# Side-chain substitutions in a nanobody against the CPS-53 (KpLE1) prophage protein

Our target is the CPS-53 (KpLE1) prophage protein: MASERSTDVQAFIGELDGGVFETKIGAVLSEVASGVMNTKTKGKVSLNLEIEPFDENRVKIKHKLSYVRPTNRGKISEEDTTETPMYVNRGGRLTILQEDQGQLLTLAGEPDGKLRAAGR

Our starting nanobody, numbered sequentially along its chain, is: QVQLQESGGGLVQPGGSLRLSCAASGFTFSRSFMSWVRQAPGEGREWVSTINSTGEMTYYADSVKGRFTIARDNVKNTLYLLMDSLKSDDTAVYYCARLDINRAKFDYWGQGTQVTVSS

A model of the two together, with the target as the first chain:
């Protein structure tokens, strides 16, 4: 059932770089908003996501956070790029841990699945 | 060197509670996914729970949902498992493990702590 729904955006964003990306977005938004109020000048925050092949069951999400923060003398611009692998489940649903198929998670350095049977 | 040291196991009656701890060192704990895995006597290892780097996202095996809570303290570099409503089926050695997201494998394990649920 869950495999037919599209990607859960909240969970997806929250798992980029293990949760660190979302924290950076929050800090950047606050800093830019403060700069806008202090200068009455426009700022910008941009999120960019590129999706590329990673392995048989996963894609790599290349995620970039960039911003323009106004200051009294002009602006400050920065960007930061990190990457996060994600599973592509049924229906194209992206998750950080493989969903479905009886707790099928490749674990313990044993690809032949001792933990694949963990749902007994 | 990566080190994981579990503690807090013991003997408890059914319906009881325990809190497990795992002290971590030798790596950047706050940037790692962490997990609990258990192994009952004569059985394979069973995944129990995983928590992401920030602690905001938690994941549980169906067998423990609603009874177990995973948590972390990134200041003290400590992983926790709060176990409530314990059953005899929860008897196992509980291991703290680091999950390597890129390789989809647990790359480091602690020595384990014994939990015994007995009437």
């Amino acid at each position: 059932m869950a495999s037919e729904r599209s990607t859960d955006v909240q969970a997806f964003i929250g798992e980029l770089d293990g949760g660190v990306f979302e924290t950076k977005i929050g800090a950047v938004l606050s800093e830019v908003a403060s700069g806008v109020m202090n200068t009455k000048t426009k700022g910008k925050v941009s999120l960019n996501l590129e999706i590329e092949p990673f392995d048989e069951n996963r894609v790599k999400i290349k995620h970039k956070l960039s911003y323009v923060r106004p200051t009294n003398r002009g602006k400050i611009s920065e960007e930061d790029t990190t990457e996060t692998p994600m599973y592509v489940n049924r229906g194209g649903r992206l998750t950080i841990l493989q969903e479905d198929q009886g707790q099928l998670l490749t674990l313990a350095g044993e690809p032949d699945g001792k933990l694949r049977a963990a749902g007994r | 060197q990566v080190q994981l040291q579990e503690s807090g196991g013991g003997l408890v009656q059914p319906g009881g509670s325990l809190r497990l701890s795992c002290a971590a060192s030798g790596f950047t704990f706050s940037r790692s996914f962490m997990s609990w895995v258990r192994q009952a006597p004569g059985e394979g290892r069973e995944w129990v729970s995983t928590i992401n780097s920030t602690g905001e996202m938690t994941y549980y095996a169906d067998s423990v949902k609603g009874r177990f809570t995973i948590a972390r303290d990134n200041v003290k570099n400590t992983l926790y498992l709060l176990m409530d409503s314990l059953k005899s089926d929860d008897t196992a050695v509980y291991y703290c493990a680091r999950l390597d997201i890129n390789r989809a494998k647990f790359d480091y394990w602690g020595q384990g702590t014994q939990v015994t649920v007995s009437s």

All structures and binding outcomes here are computed predictions, not measurements.

## R31H

We begin in the nanobody's CDR1 with R31H, which ranks lower than the starting design. R31 forms a salt bridge with the target's D17. Histidine is shorter and mostly uncharged, so it probably cannot replace that pairing. The start remains the parent sequence, the best design so far, from which each mutant is made.

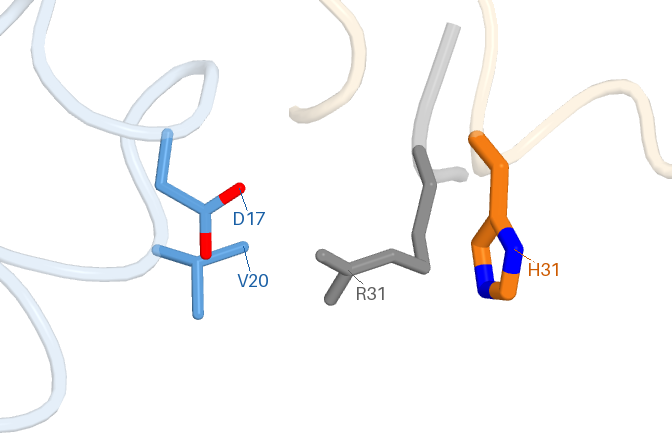
R31H beside target residues D17 and V20, with the old side chain gray, the new one orange and the target's residues blue. Throughout, dashed lines are the polar contacts of just the one model drawn; the text goes by what most predictions agree on, which may be fewer bonds.

## F106V

F106V, in CDR3, is also disfavored by the calculation. F106 rests against the target's L107 and A108, and a short, branched valine may not reach them. The mutant cannot be placed reliably on the target, so its contacts are unknown.

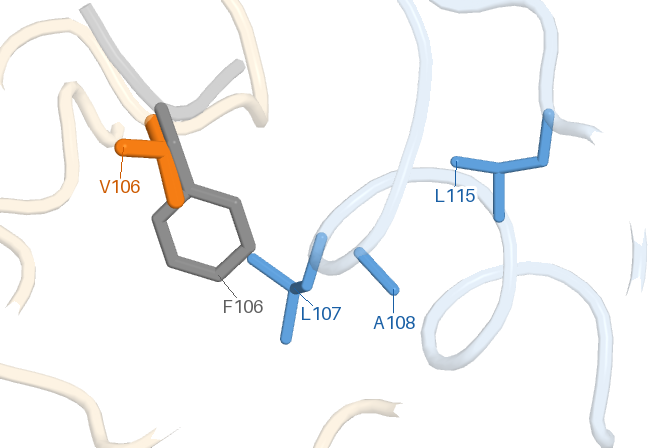
F106V with target residues L107, A108 and L115.

## A104G

Nearby in CDR3, A104G ranks lower. A104 only grazes the target's R58, Y87, T106 and L107, so the contacts explain little. Perhaps glycine makes the loop too flexible.

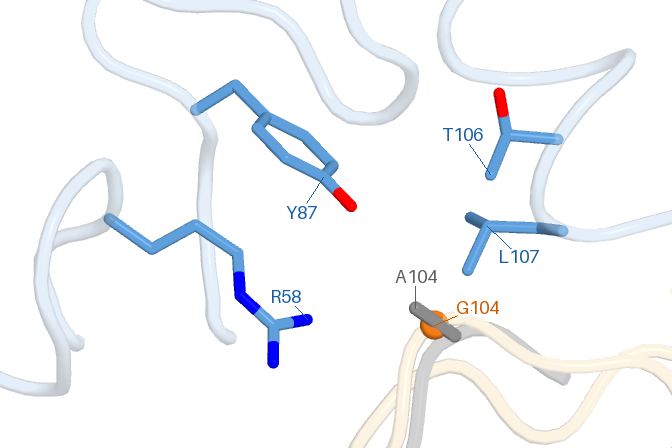
A104G among target residues R58, Y87, T106 and L107.

## Y59L+A104G

The pair Y59L+A104G ranks far lower than the parent sequence. Y59, in CDR2, hydrogen-bonds to the target's E15 and lies against E15, I96 and L97. Leucine has neither the hydroxyl nor the flat ring. Since A104G alone costs less, losing this tyrosine probably adds to the damage.

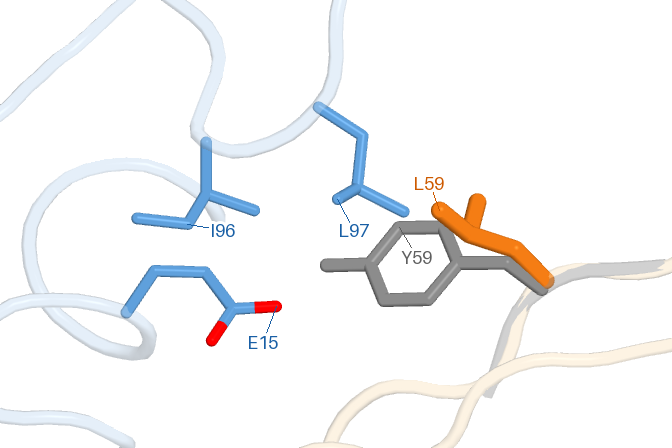
Y59L laid onto the parent's pose, with target residues E15, I96 and L97.

## M57T+N102R

M57T+N102R is strongly disfavored by the calculation. In the parent, M57 of CDR2 covers A11 and E15 on a target helix, while N102 of CDR3 hydrogen-bonds through its backbone to the target's R58. Threonine may cover less of the helix, and arginine may be repelled by R58, but this mutant alone cannot separate those effects.

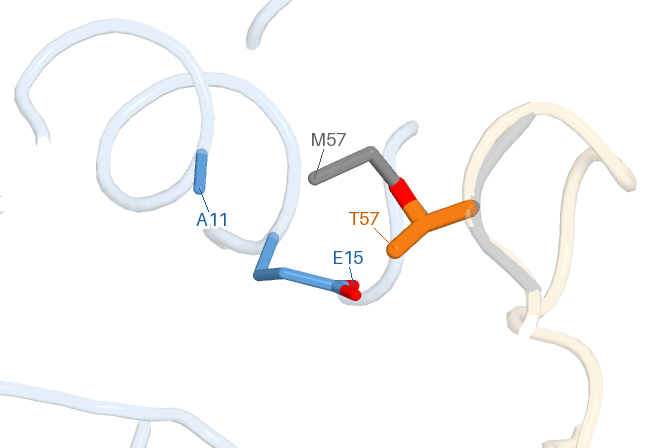
M57T laid onto the parent's pose, with target residues A11 and E15.

## M57T+N102Y

M57T+N102Y ranks about level with the parent sequence, which we keep. T57 still touches the target's E15 but loses A11. Y102 retains the backbone bond to the target's R58, adds a hydrogen bond to the backbone of E83 and leans on P85. Elsewhere, the nanobody's N52 and I101 stop packing against the target's E15 and I96, respectively. Gains and losses seem to cancel.

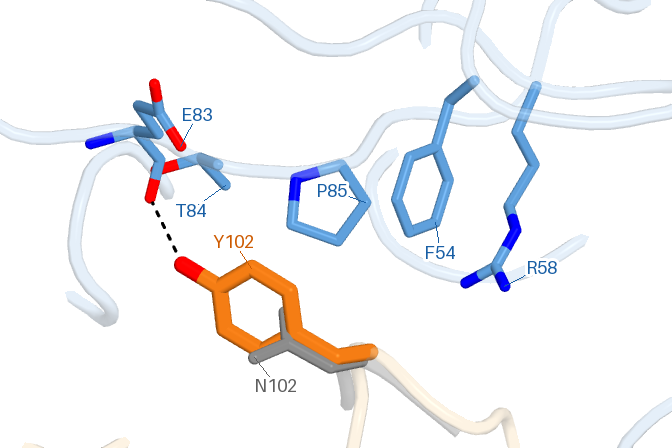
N102Y with target residues F54, R58, E83, T84 and P85.

## M57T

On its own, M57T ranks lower. We have no dependable model of this complex, but threonine likely lacks methionine's reach toward the target's A11. Now we can interpret the two double mutants: tyrosine at 102 appears to compensate for M57T, whereas arginine appears to deepen the loss.

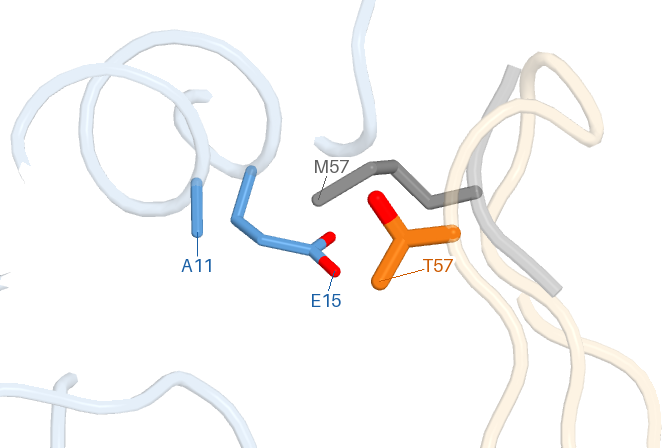
M57T beside target residues A11 and E15.

## Y59F

Y59F is disfavored. This substitution keeps the ring and removes only the hydroxyl, which suggests that the hydrogen bond to the target's E15 matters in addition to the packing against I96 and L97.

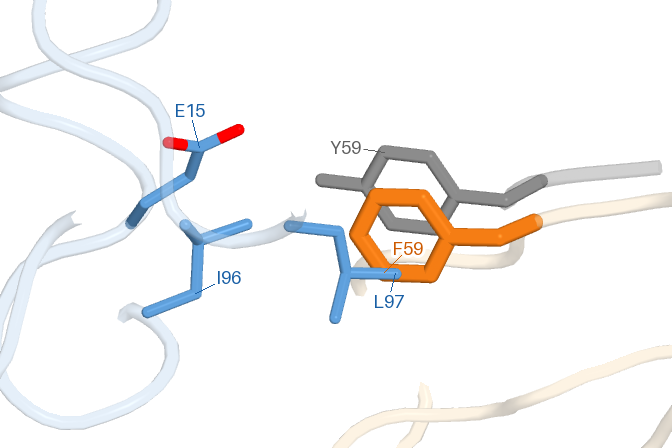
Y59F with target residues E15, I96 and L97.

## T54H

With T54H, in CDR2, the design ranks far lower. T54 makes a main-chain hydrogen bond with the backbone of the target's G18 and sits against G19. Glycines let another chain approach closely, and a histidine ring may be too bulky for so snug a fit.

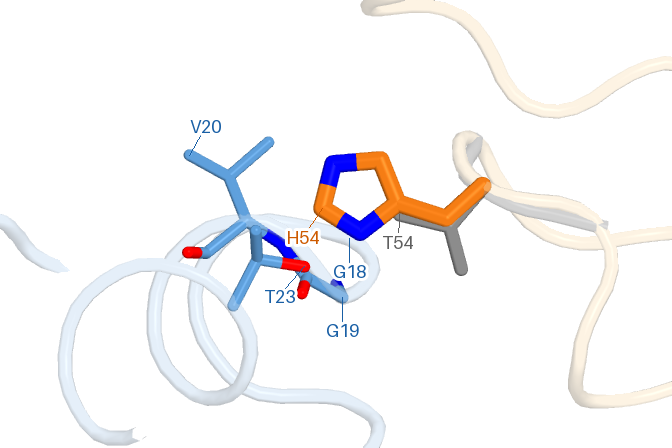
T54H laid onto the parent's pose, with target residues G18, G19, V20 and T23.

## F106L

Back in CDR3, F106L leaves the ranking essentially unchanged, and we stay with the parent sequence. Leucine lies against the target's L107 and A108, just as phenylalanine does. Taken together with valine, this suggests that reach matters more here than an aromatic ring.

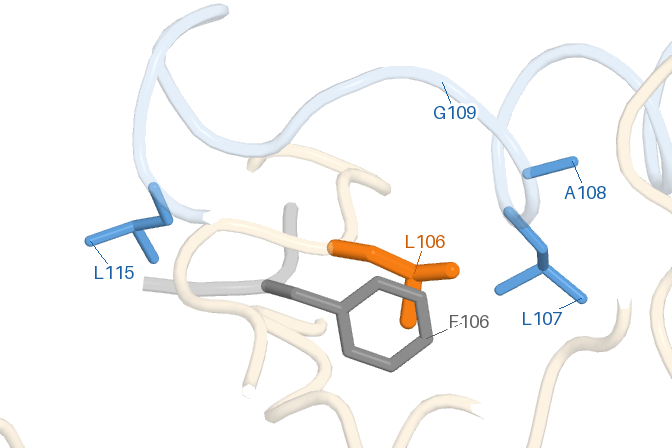
F106L with target residues L107, A108, G109 and L115.

## N102W

N102W ranks higher and becomes the parent sequence. Tryptophan keeps the backbone bond to the target's R58 and spreads across F54, K60, E83, T84 and P85 on the target's strands. Its broad ring can cover both hydrophobic residues and the carbon stems of charged ones. That plausibly outweighs a loss: the nanobody shifts, and its I101 no longer touches the target's I96.

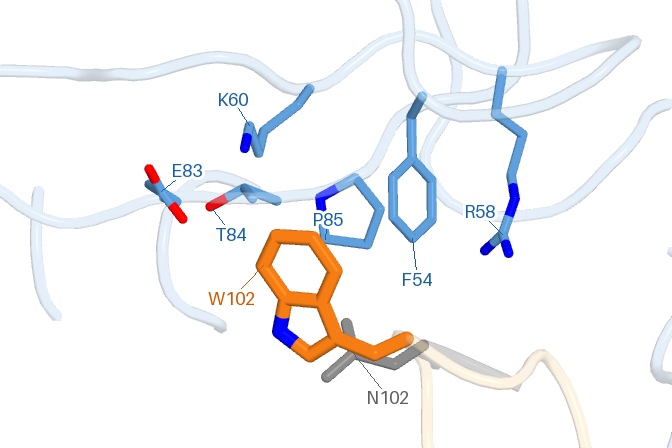
N102W among target residues F54, R58, K60, E83, T84 and P85.

## F106N

F106N is neither favored nor disfavored, and we do not carry it forward. With W102 in place, F106 has no consistent partner on the target, so there is probably little packing to lose. Asparagine hydrogen-bonds to the backbone of the target's L107, and the nanobody moves again, bringing its own W47 and L99 against that leucine. These extra contacts bring no clear advantage.

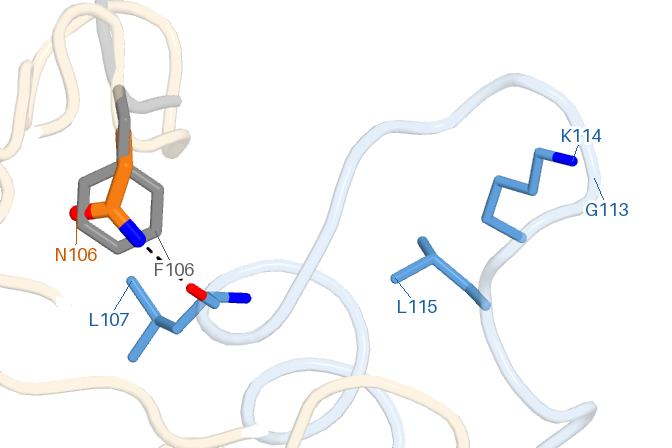
F106N with target residues L107, G113, K114 and L115.

## F33Y+K105R

F33Y+K105R is favored by the calculation, and both substitutions join the parent sequence. In CDR1, Y33 keeps phenylalanine's contacts with the target's G18 and I96, and now also touches and hydrogen-bonds to E15. In CDR3, R105 reaches the target's G113, whereas lysine has no lasting contact. The nanobody's N52 also gains a hydrogen bond to the target's backbone at G14. A hydroxyl facing glutamate is an attractive explanation, but neither substitution is tested alone, so we cannot assign the credit.

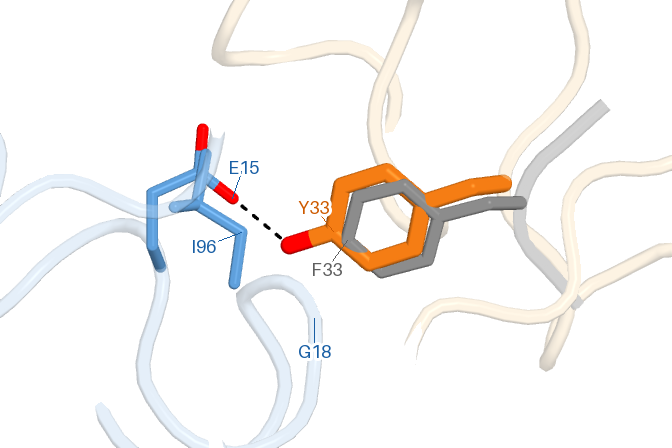
F33Y with target residues E15, G18 and I96.

## E56D

E56D, in CDR2, ranks far lower. In the parent, E56 sits close to the target's E22, one negative charge beside another. Aspartate keeps that charge on a shorter side chain, which may be less able to swing away. Without a trustworthy structure for this mutant, the contacts do not explain so large a drop.

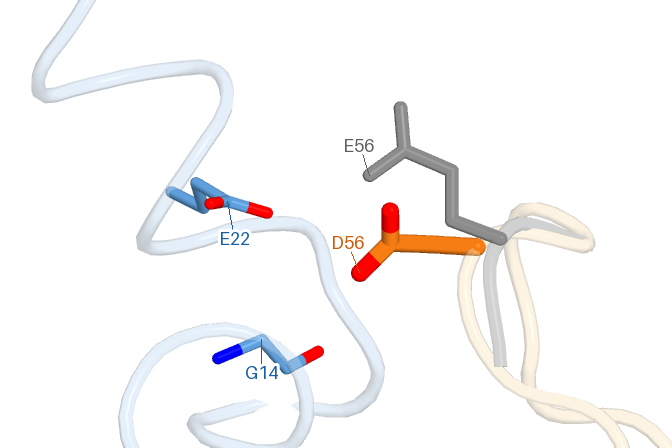
E56D laid onto the parent's pose, with target residues G14 and E22.

## W102K

W102K is heavily disfavored. It removes the ring that covers the target's F54, K60, E83, T84 and P85. A slender lysine probably cannot fill that space, and it would bring a positive charge near the target's R58 and K60. This agrees with what we inferred for arginine at the same position.

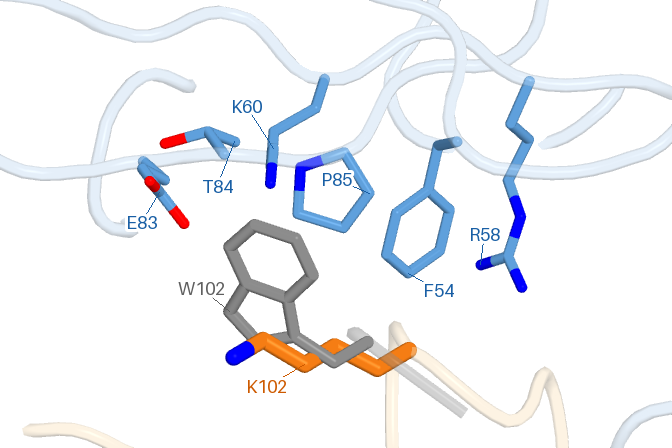
W102K among target residues F54, R58, K60, E83, T84 and P85.

## E56R

With E56R, the design ranks higher and becomes the parent sequence. Where glutamate faces a like charge, arginine lies along the target's E22 and forms a salt bridge with it. It also hydrogen-bonds to the backbone of the target's Q10, while the nanobody's M57 gains contact with the target's G14. Turning repulsion into attraction is the likely reason for the gain.

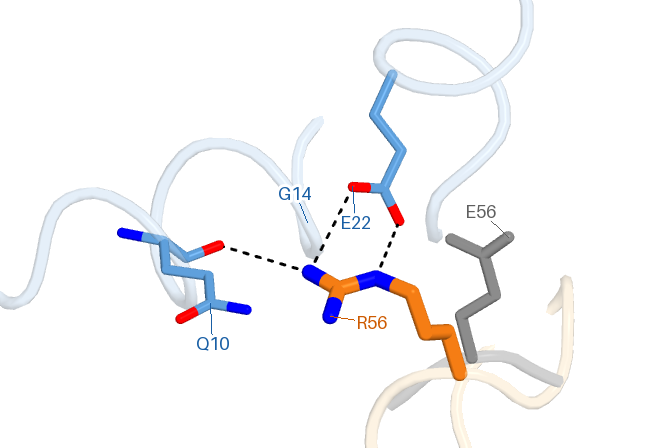
E56R with target residues Q10, G14 and E22.

## F33Y+E56R+N102W+K105R

Our best design carries F33Y+E56R+N102W+K105R and ranks far higher than the start, with a confidently predicted interface.

Its sequence is: QVQLQESGGGLVQPGGSLRLSCAASGFTFSRSYMSWVRQAPGEGREWVSTINSTGRMTYYADSVKGRFTIARDNVKNTLYLLMDSLKSDDTAVYYCARLDIWRARFDYWGQGTQVTVSS

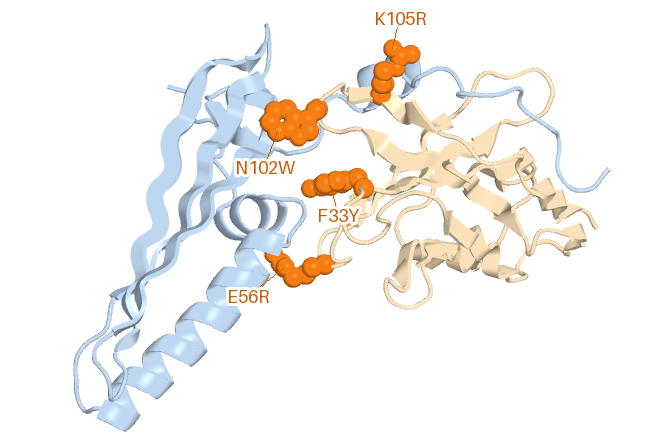
The whole final complex, with the target pale blue, the nanobody pale orange and the side chains that differ from the start as orange spheres.

So what does this target want from a binder? Around the target's E15 and the loop that follows, the predictions favor complementary polar groups. The nanobody's R31 and R56 pair with the target's D17 and E22, while its Y33 and Y59 both hydrogen-bond to E15 and lay their rings against I96. They also favor the long methionine at nanobody position 57, and a compact residue at 54, where the main chain joins that of S53 in bonding to the target's G18.

On the target's strands, the predictions favor a large aromatic side chain at nanobody position 102, with the backbones of 101 and 102 holding the target's R58. Nanobody position 106 is more tolerant, though valine is disfavored there in the starting design. The nanobody's R105 is not among the final contacts, so its contribution is uncertain.

By these predictions, a binder should avoid a negative charge at 56, a positive charge at 102, histidine at 31 or 54, threonine at 57, glycine at 104 and the loss of the hydroxyl at 59.